User: The target is the Phage-Barnase-EndoU-ColicinE5/D-RelE like nuclease 3 domain-containing protein.

Target sequence: MARQIAVITKKVITLLSLSCPINTPIYIGPSNEAHMKSSHPRDFANYYPHIGLILSQPDYVGVNHKDASIEYVREFKANNDYVKVAVRIAANNYFVRSLYVLNPNRVANFINKGTLKKFDE

Starting nanobody, numbered sequentially along its chain: QVQLQESGGGSVQAGGSLKLSCAASGRTSSIYLMGWFRQAPGQDREFVATISRGGITDYADSVKGRFTISRDNAKNTGYLQMNSLKPEDTAVYYCAAVLRGGIFIPSDVDYWGQGTQVTVSS

Here is the predicted structure of the unmutated complex.
Amino acid sequence: MARQIAVITKKVITLLSLSCPINTPIYIGPSNEAHMKSSHPRDFANYYPHIGLILSQPDYVGVNHKDASIEYVREFKANNDYVKVAVRIAANNYFVRSLYVLNPNRVANFINKGTLKKFDE
Amino acid sequence: QVQLQESGGGSVQAGGSLKLSCAASGRTSSIYLMGWFRQAPGQDREFVATISRGGITDYADSVKGRFTISRDNAKNTGYLQMNSLKPEDTAVYYCAAVLRGGIFIPSDVDYWGQGTQVTVSS
């Protein structure tokens, strides 16, 4: 069964000009977990337990224009990792779709191009 | 099962330091994440810090750079070093443990400590 693990906050909605209501739930289900674990097993093992904080206190957020997913990025400075969580609408609900460590060179490019917006505070 | 016992709370002046400990007993090998939440009067429990068995740490933005979480797997004990304390850090601090497969959010916490008061006066 899917469960709620976070909400889409007013700040995210404002930054990304989203049309969903404030505090729209973000869900995760067993198929989402299985996909993340199989796709990036080391990143899943290291960072999946932290997904709640990635979604509530990201460093950057953005919209992926190819698939319309909401992207949350949090820096884990001690590990020099930027961890991305992608959230996508399916059937009326927002679900976590992916979690993995970004290539460091690509993070700098995304920030410089403005594809990722700084969350601030 | 697992029992968590916190210690190290107390009162300090702003700018001071405290070190919290959380000793786990029982079937401690099942614990994947250890960490702390805190609760101030009239507020919900707030994430503070967590550390995985593999040593991955995470901190709430409000405590980054001031608090350091660590873990001694041989003693089954987690530690939270709190430096540069502010009146806003005043709360009951709850040790929390999450078993393998869980997320460090209150609804996923498998075991809670009883809480220890931290009071920071200006």

Expert: Every structure and binding effect discussed here is computed, and none is measured.

User: The first trial is L33F+G101T. L33 in CDR1 rests against target P49, and G101 in CDR3 grazes target Y48. Is binding predicted to be stronger than at the start?

Expert: No, predicted binding weakens sharply, and no reliable complex emerges. Both swaps add bulk near target Y48 and P49, so either could crowd that loop. The starting design remains the template.

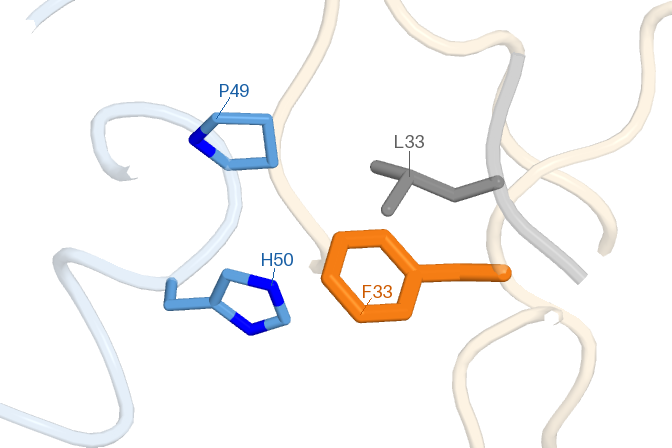
L33F beside target P49 and H50, with the old side chain gray, the new one orange and target residues blue. Throughout, dashed lines are the polar contacts of just the one model drawn; only those that persist from model to model count as bonds in the text.

User: Suppose L33F+D108S is introduced, where D108 in CDR3 forms a salt bridge with target R3. What happens?

Expert: Binding would probably weaken greatly, again without a dependable pose. F33 is common to both trials, which suggests the ring fits poorly, though serine also gives up the charge that pairs with target R3.

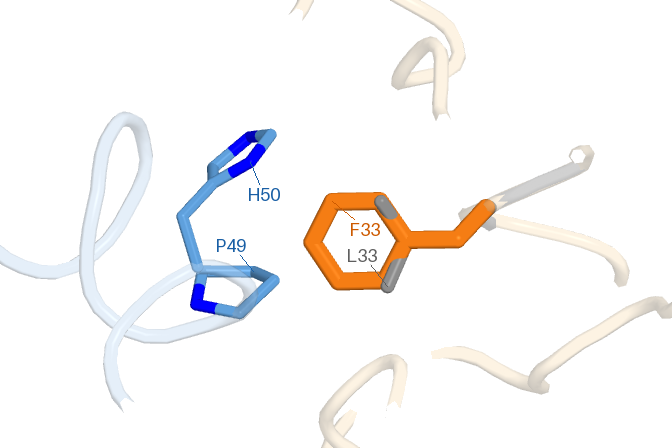
L33F near target P49 and H50, with the variant overlaid on the template's pose.

User: L33I+D110N changes the residue against target P49 and a CDR3 aspartate with no lasting contact. Which way does binding move?

Expert: Upward: predicted binding improves, and this becomes the template. I33 still rests on target P49, while N110 stays clear of the target. Isoleucine may suit the proline's nonpolar ring, but the contacts do not explain the gain.

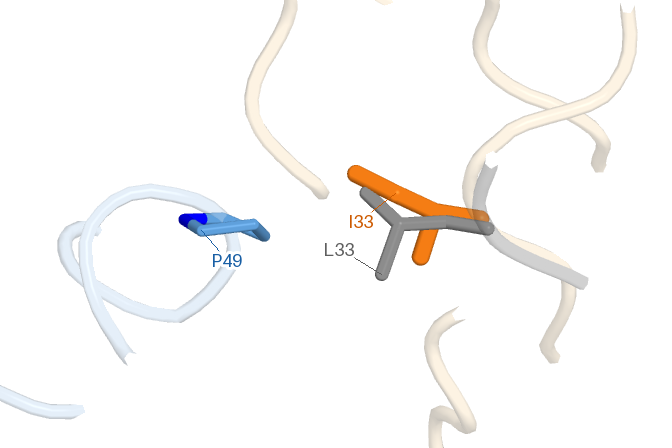
L33I beside target P49.

User: In Y32F+I56G, Y32 of CDR1 touches target P49 and hydrogen-bonds to the backbone of target A45. I56 of CDR2 lies against target N46, Y47 and H50. Does this beat the template?

Expert: No, modelled binding is much weaker, with no trustworthy pose. Phenylalanine lacks the hydroxyl, and glycine removes a side chain that touched three residues. That lost packing is a plausible cause, though the swaps are not separated.

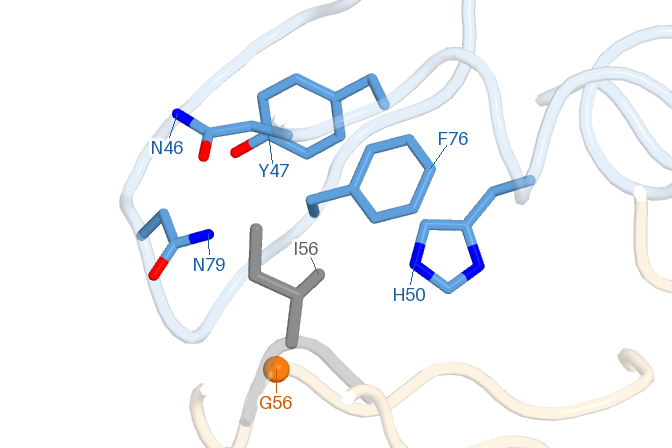
I56G among target N46, Y47, H50, F76 and N79.

User: Suppose CDR2 takes G54N+Y59S. G54 has no stable contact, and Y59 hydrogen-bonds through its backbone to target R74. What follows?

Expert: Binding would likely improve, so both swaps join the template. N54 adds a hydrogen bond to target N46, a natural pairing of two amides that may explain the gain. S59 keeps the bond to target R74, which needs no ring.

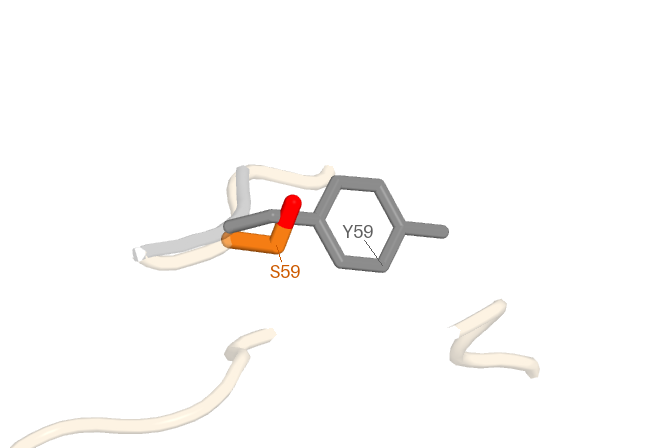
Y59S, with no target residue near enough to be drawn.

User: N54G+N110D restores two starting residues. N54 bonds to target N46, while N110 has no persistent partner. What is the direction of change?

Expert: Downward: predicted binding deteriorates. The bond to target N46 disappears, D110 makes no regular contact, and binder S52 now leans on target P49. This supports a role for N54, although the returning negative charge at 110 could also matter.

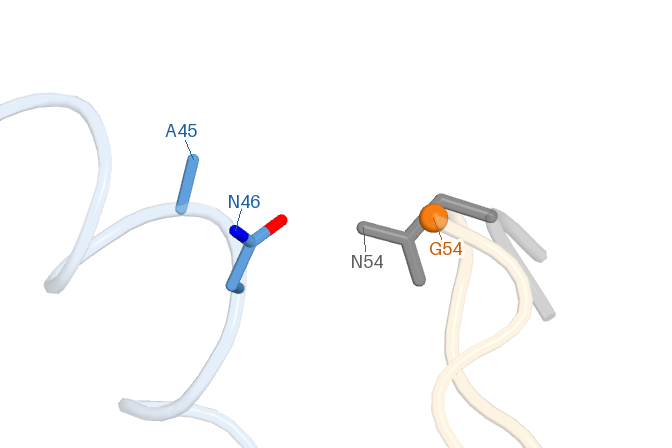
N54G near target A45 and N46.

User: Next is I56V+I103F. I56 touches target N46, Y47 and H50, and I103 in CDR3 nestles among target I5, Y48, P49 and I51. Is binding stronger?

Expert: No, it is predicted to be far weaker. V56 keeps the same neighbours, and F103 additionally reaches target R3 and I28. However, binder D61 loses its hydrogen bond and packing with target Q57, and binder I105 leaves target I5. The larger ring may push the nanobody out of position, or valine may fill its site less well.

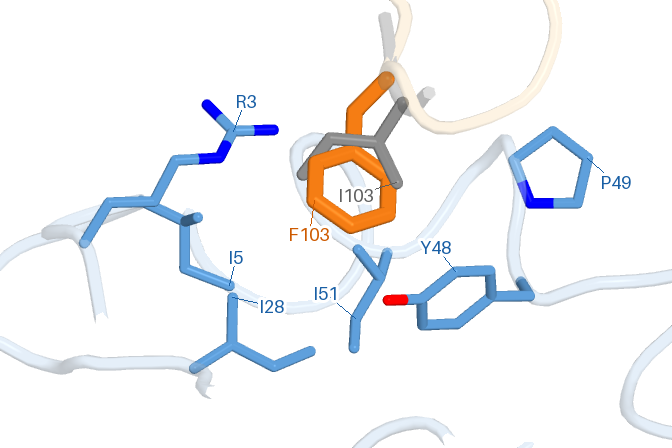
I103F among target R3, I5, I28, Y48, P49 and I51.

User: Suppose we take I33E+S107D, with I33 on target P49 and S107 in CDR3 making no sustained contact. How does it fare?

Expert: Binding would probably drop steeply, and the model finds no convincing pose. A carboxylate against proline would be costly to strip of water, though the added charge at 107 may contribute.

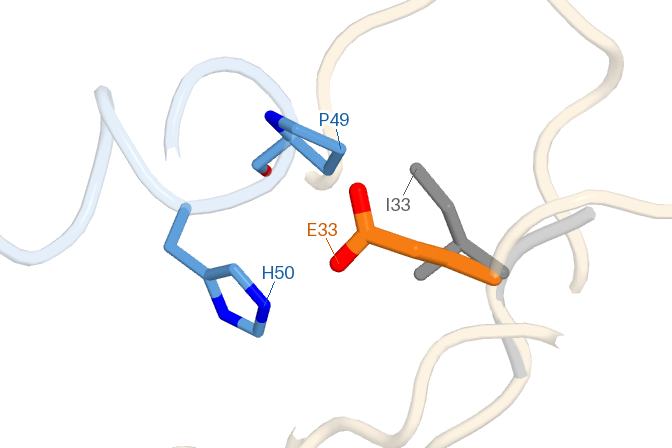
I33E near target P49 and H50, with the variant superposed on the template's pose.

User: For S52L+G102H, S52 in CDR2 just brushes target H50, and G102 in CDR3 skims target P49. Which direction does binding take?

Expert: Downward, and by a lot in the predictions, with no credible complex. Both small residues border the same target loop, where there may be no room for larger ones.

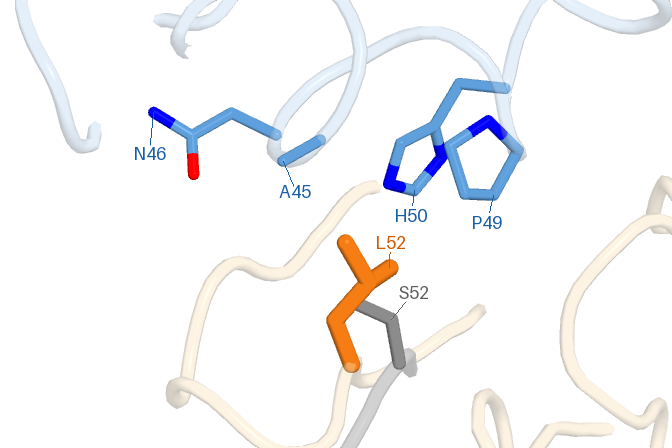
S52L near target A45, N46, P49 and H50.

User: Consider Y32K+T57Y. In the current template, Y32 rests on target P49, and T57 in CDR2 lightly touches target H50 and F76. Does binding strengthen?

Expert: Yes, stronger binding is predicted, and the template takes both swaps. K32 only grazes target A45 and P49, while Y57 settles against target A78. Covering that small nonpolar side chain may supply the gain. Position 32 evidently need not be aromatic.

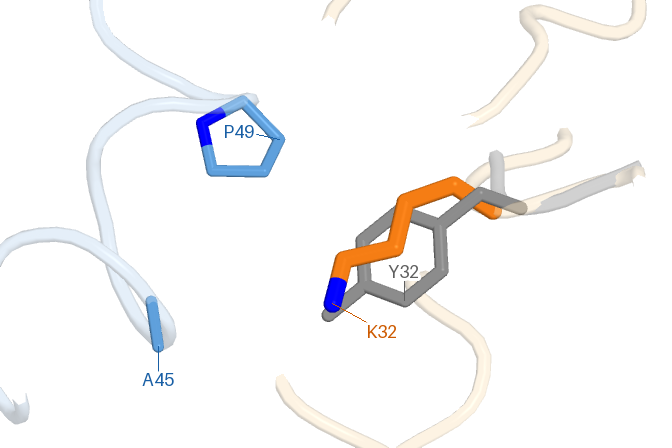
Y32K near target A45 and P49.

User: Suppose D58T+G101S comes in. D58 in CDR2 lies against target L53 and F76 and forms a salt bridge with target R74. G101 brushes target E33 and Y48. What happens?

Expert: Binding would likely be much weaker. T58 keeps the packing but offers target R74 only a neutral hydrogen bond, and S101 just skims target Y48. A new salt bridge between binder K64 and target D59 does not compensate. The lost charge at 58 is a likely cause, but both replacements of G101 also accompany large losses.

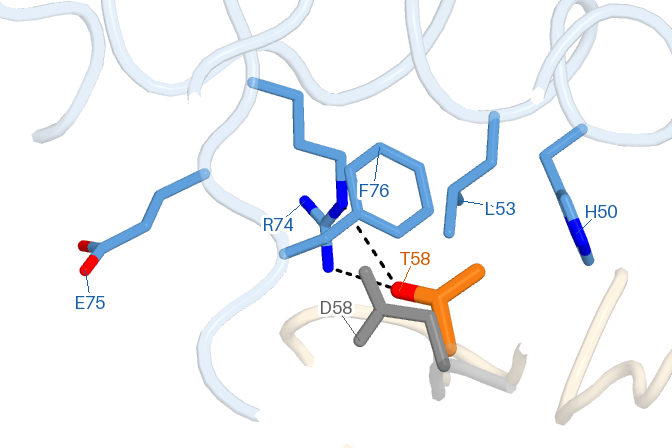
D58T among target H50, L53, R74, E75 and F76.

User: In I33E+S59D, I33 sits on target P49 and the backbone of S59 bonds to target R74. Which way does this go?

Expert: Downward: computed binding deteriorates severely. The new residues keep both contacts, but binder I103 loses touch with target P49. E33 now features in two large losses, suggesting that charge disturbs this nonpolar patch, though each time another acid accompanies it.

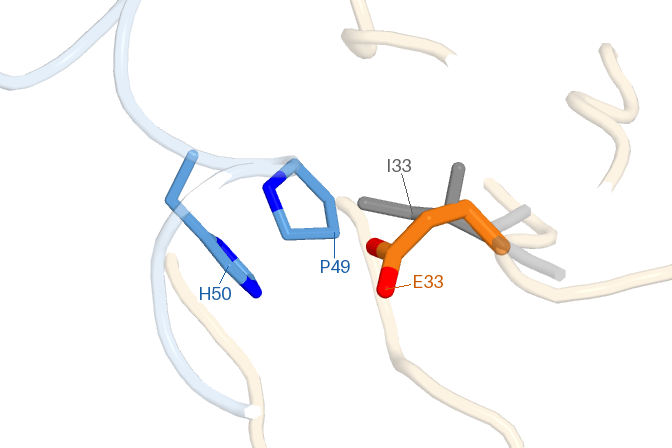
I33E beside target P49 and H50.

User: I103V+D108F replaces the isoleucine among target I5, Y48, P49 and I51, and the aspartate paired with target R3. Does it outdo the template?

Expert: No, predicted binding weakens. V103 reaches only target Y48 and I51, and F108 lies against target R3 and I5 without a salt bridge. Binder I105 gains contact with target G52, and the backbone of binder S107 bonds to target R3. These additions apparently cannot offset the reduced packing at 103 and the missing charge pair.

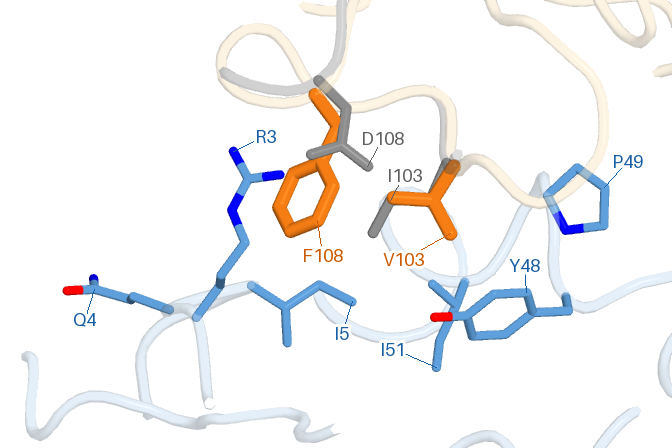
I103V+D108F among target R3, Q4, I5, Y48, P49 and I51.

User: Suppose S52T+I56Y is introduced, where S52 grazes target H50 and I56 touches target N46, Y47 and H50. What is expected?

Expert: Binding would probably weaken considerably. T52 presses on target P49. Y56 hydrogen-bonds to target N46 and lies against target N46, Y47 and N79, but no longer H50. The ring may be too long for the isoleucine's niche, or the extra methyl at 52 may crowd the loop.

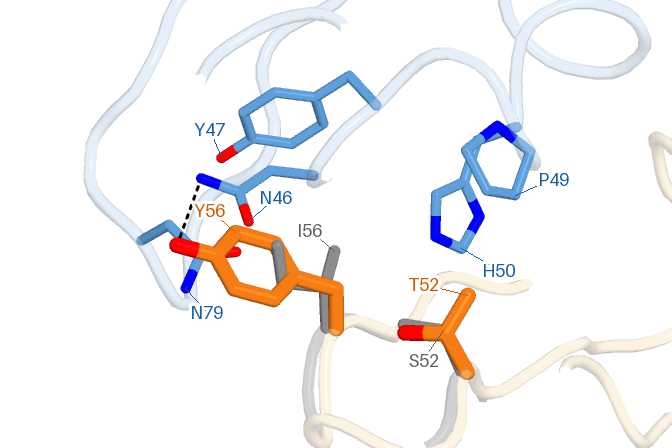
S52T+I56Y among target N46, Y47, P49, H50 and N79.

User: N54E+I56V alters the hydrogen-bond partner of target N46 and the isoleucine against target N46, Y47 and H50. How does binding shift?

Expert: Downward: predicted binding declines. E54 finds no lasting partner. V56 keeps its packing and adds a backbone hydrogen bond to target H50, while binder K32 settles onto target P49. Losing the amide pairing may be responsible, though valine's smaller size could count too.

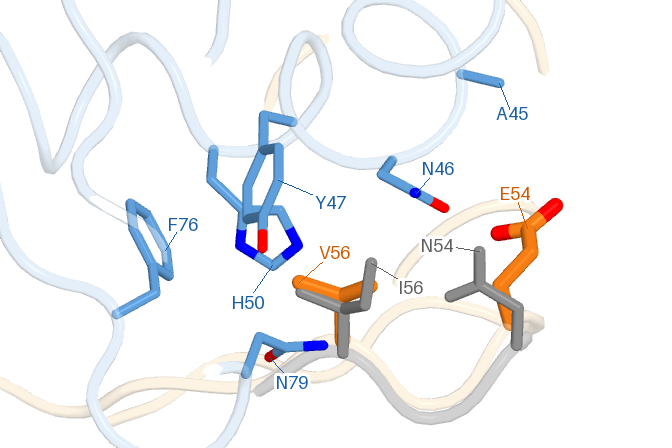
N54E+I56V among target A45, N46, Y47, H50, F76 and N79.

User: Which design is best overall, and what does this target want?

Expert: The best carries Y32K+L33I+G54N+T57Y+Y59S+D110N. It is predicted to bind far better than the start, with a confidently modelled interface.

Final sequence: QVQLQESGGGSVQAGGSLKLSCAASGRTSSIKIMGWFRQAPGQDREFVATISRNGIYDSADSVKGRFTISRDNAKNTGYLQMNSLKPEDTAVYYCAAVLRGGIFIPSDVNYWGQGTQVTVSS

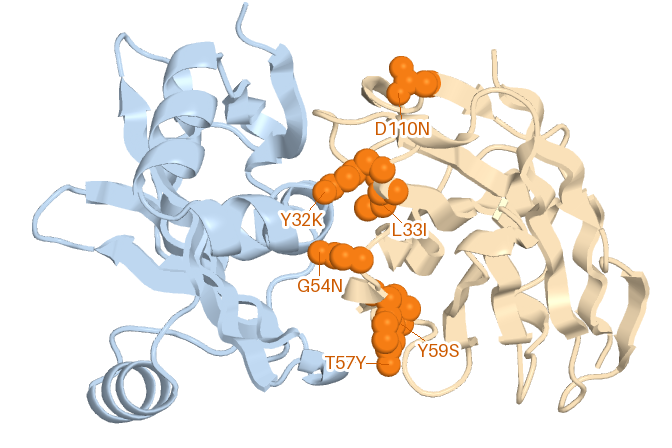
The whole final complex, with the target pale blue, the binder pale orange and side chains that differ from the start as orange spheres.

Because the swaps come in pairs, individual preferences remain inferences. The predictions favor medium-sized aliphatic side chains around target Y47 to I51: binder I33 on P49, I56 against N46, Y47 and H50, and I103 among I5, Y48, P49 and I51. Binder F104 fastens to target P49 backbone to backbone, while binder I105 and framework F47 cover target I5 and L53, respectively.

Around this core, they favor acids facing the target's arginines, with binder D58 and framework D61 at R74 and binder D108 at R3. They also favor an amide at binder 54 for target N46 and an aromatic ring at binder 57 for target A78. Binder 59 works through its backbone, so serine suffices.

The predictions argue against a ring or an acid at binder 33, resizing I56 or I103, enlarging S52, G101 or G102, and removing the charge of D58 or D108.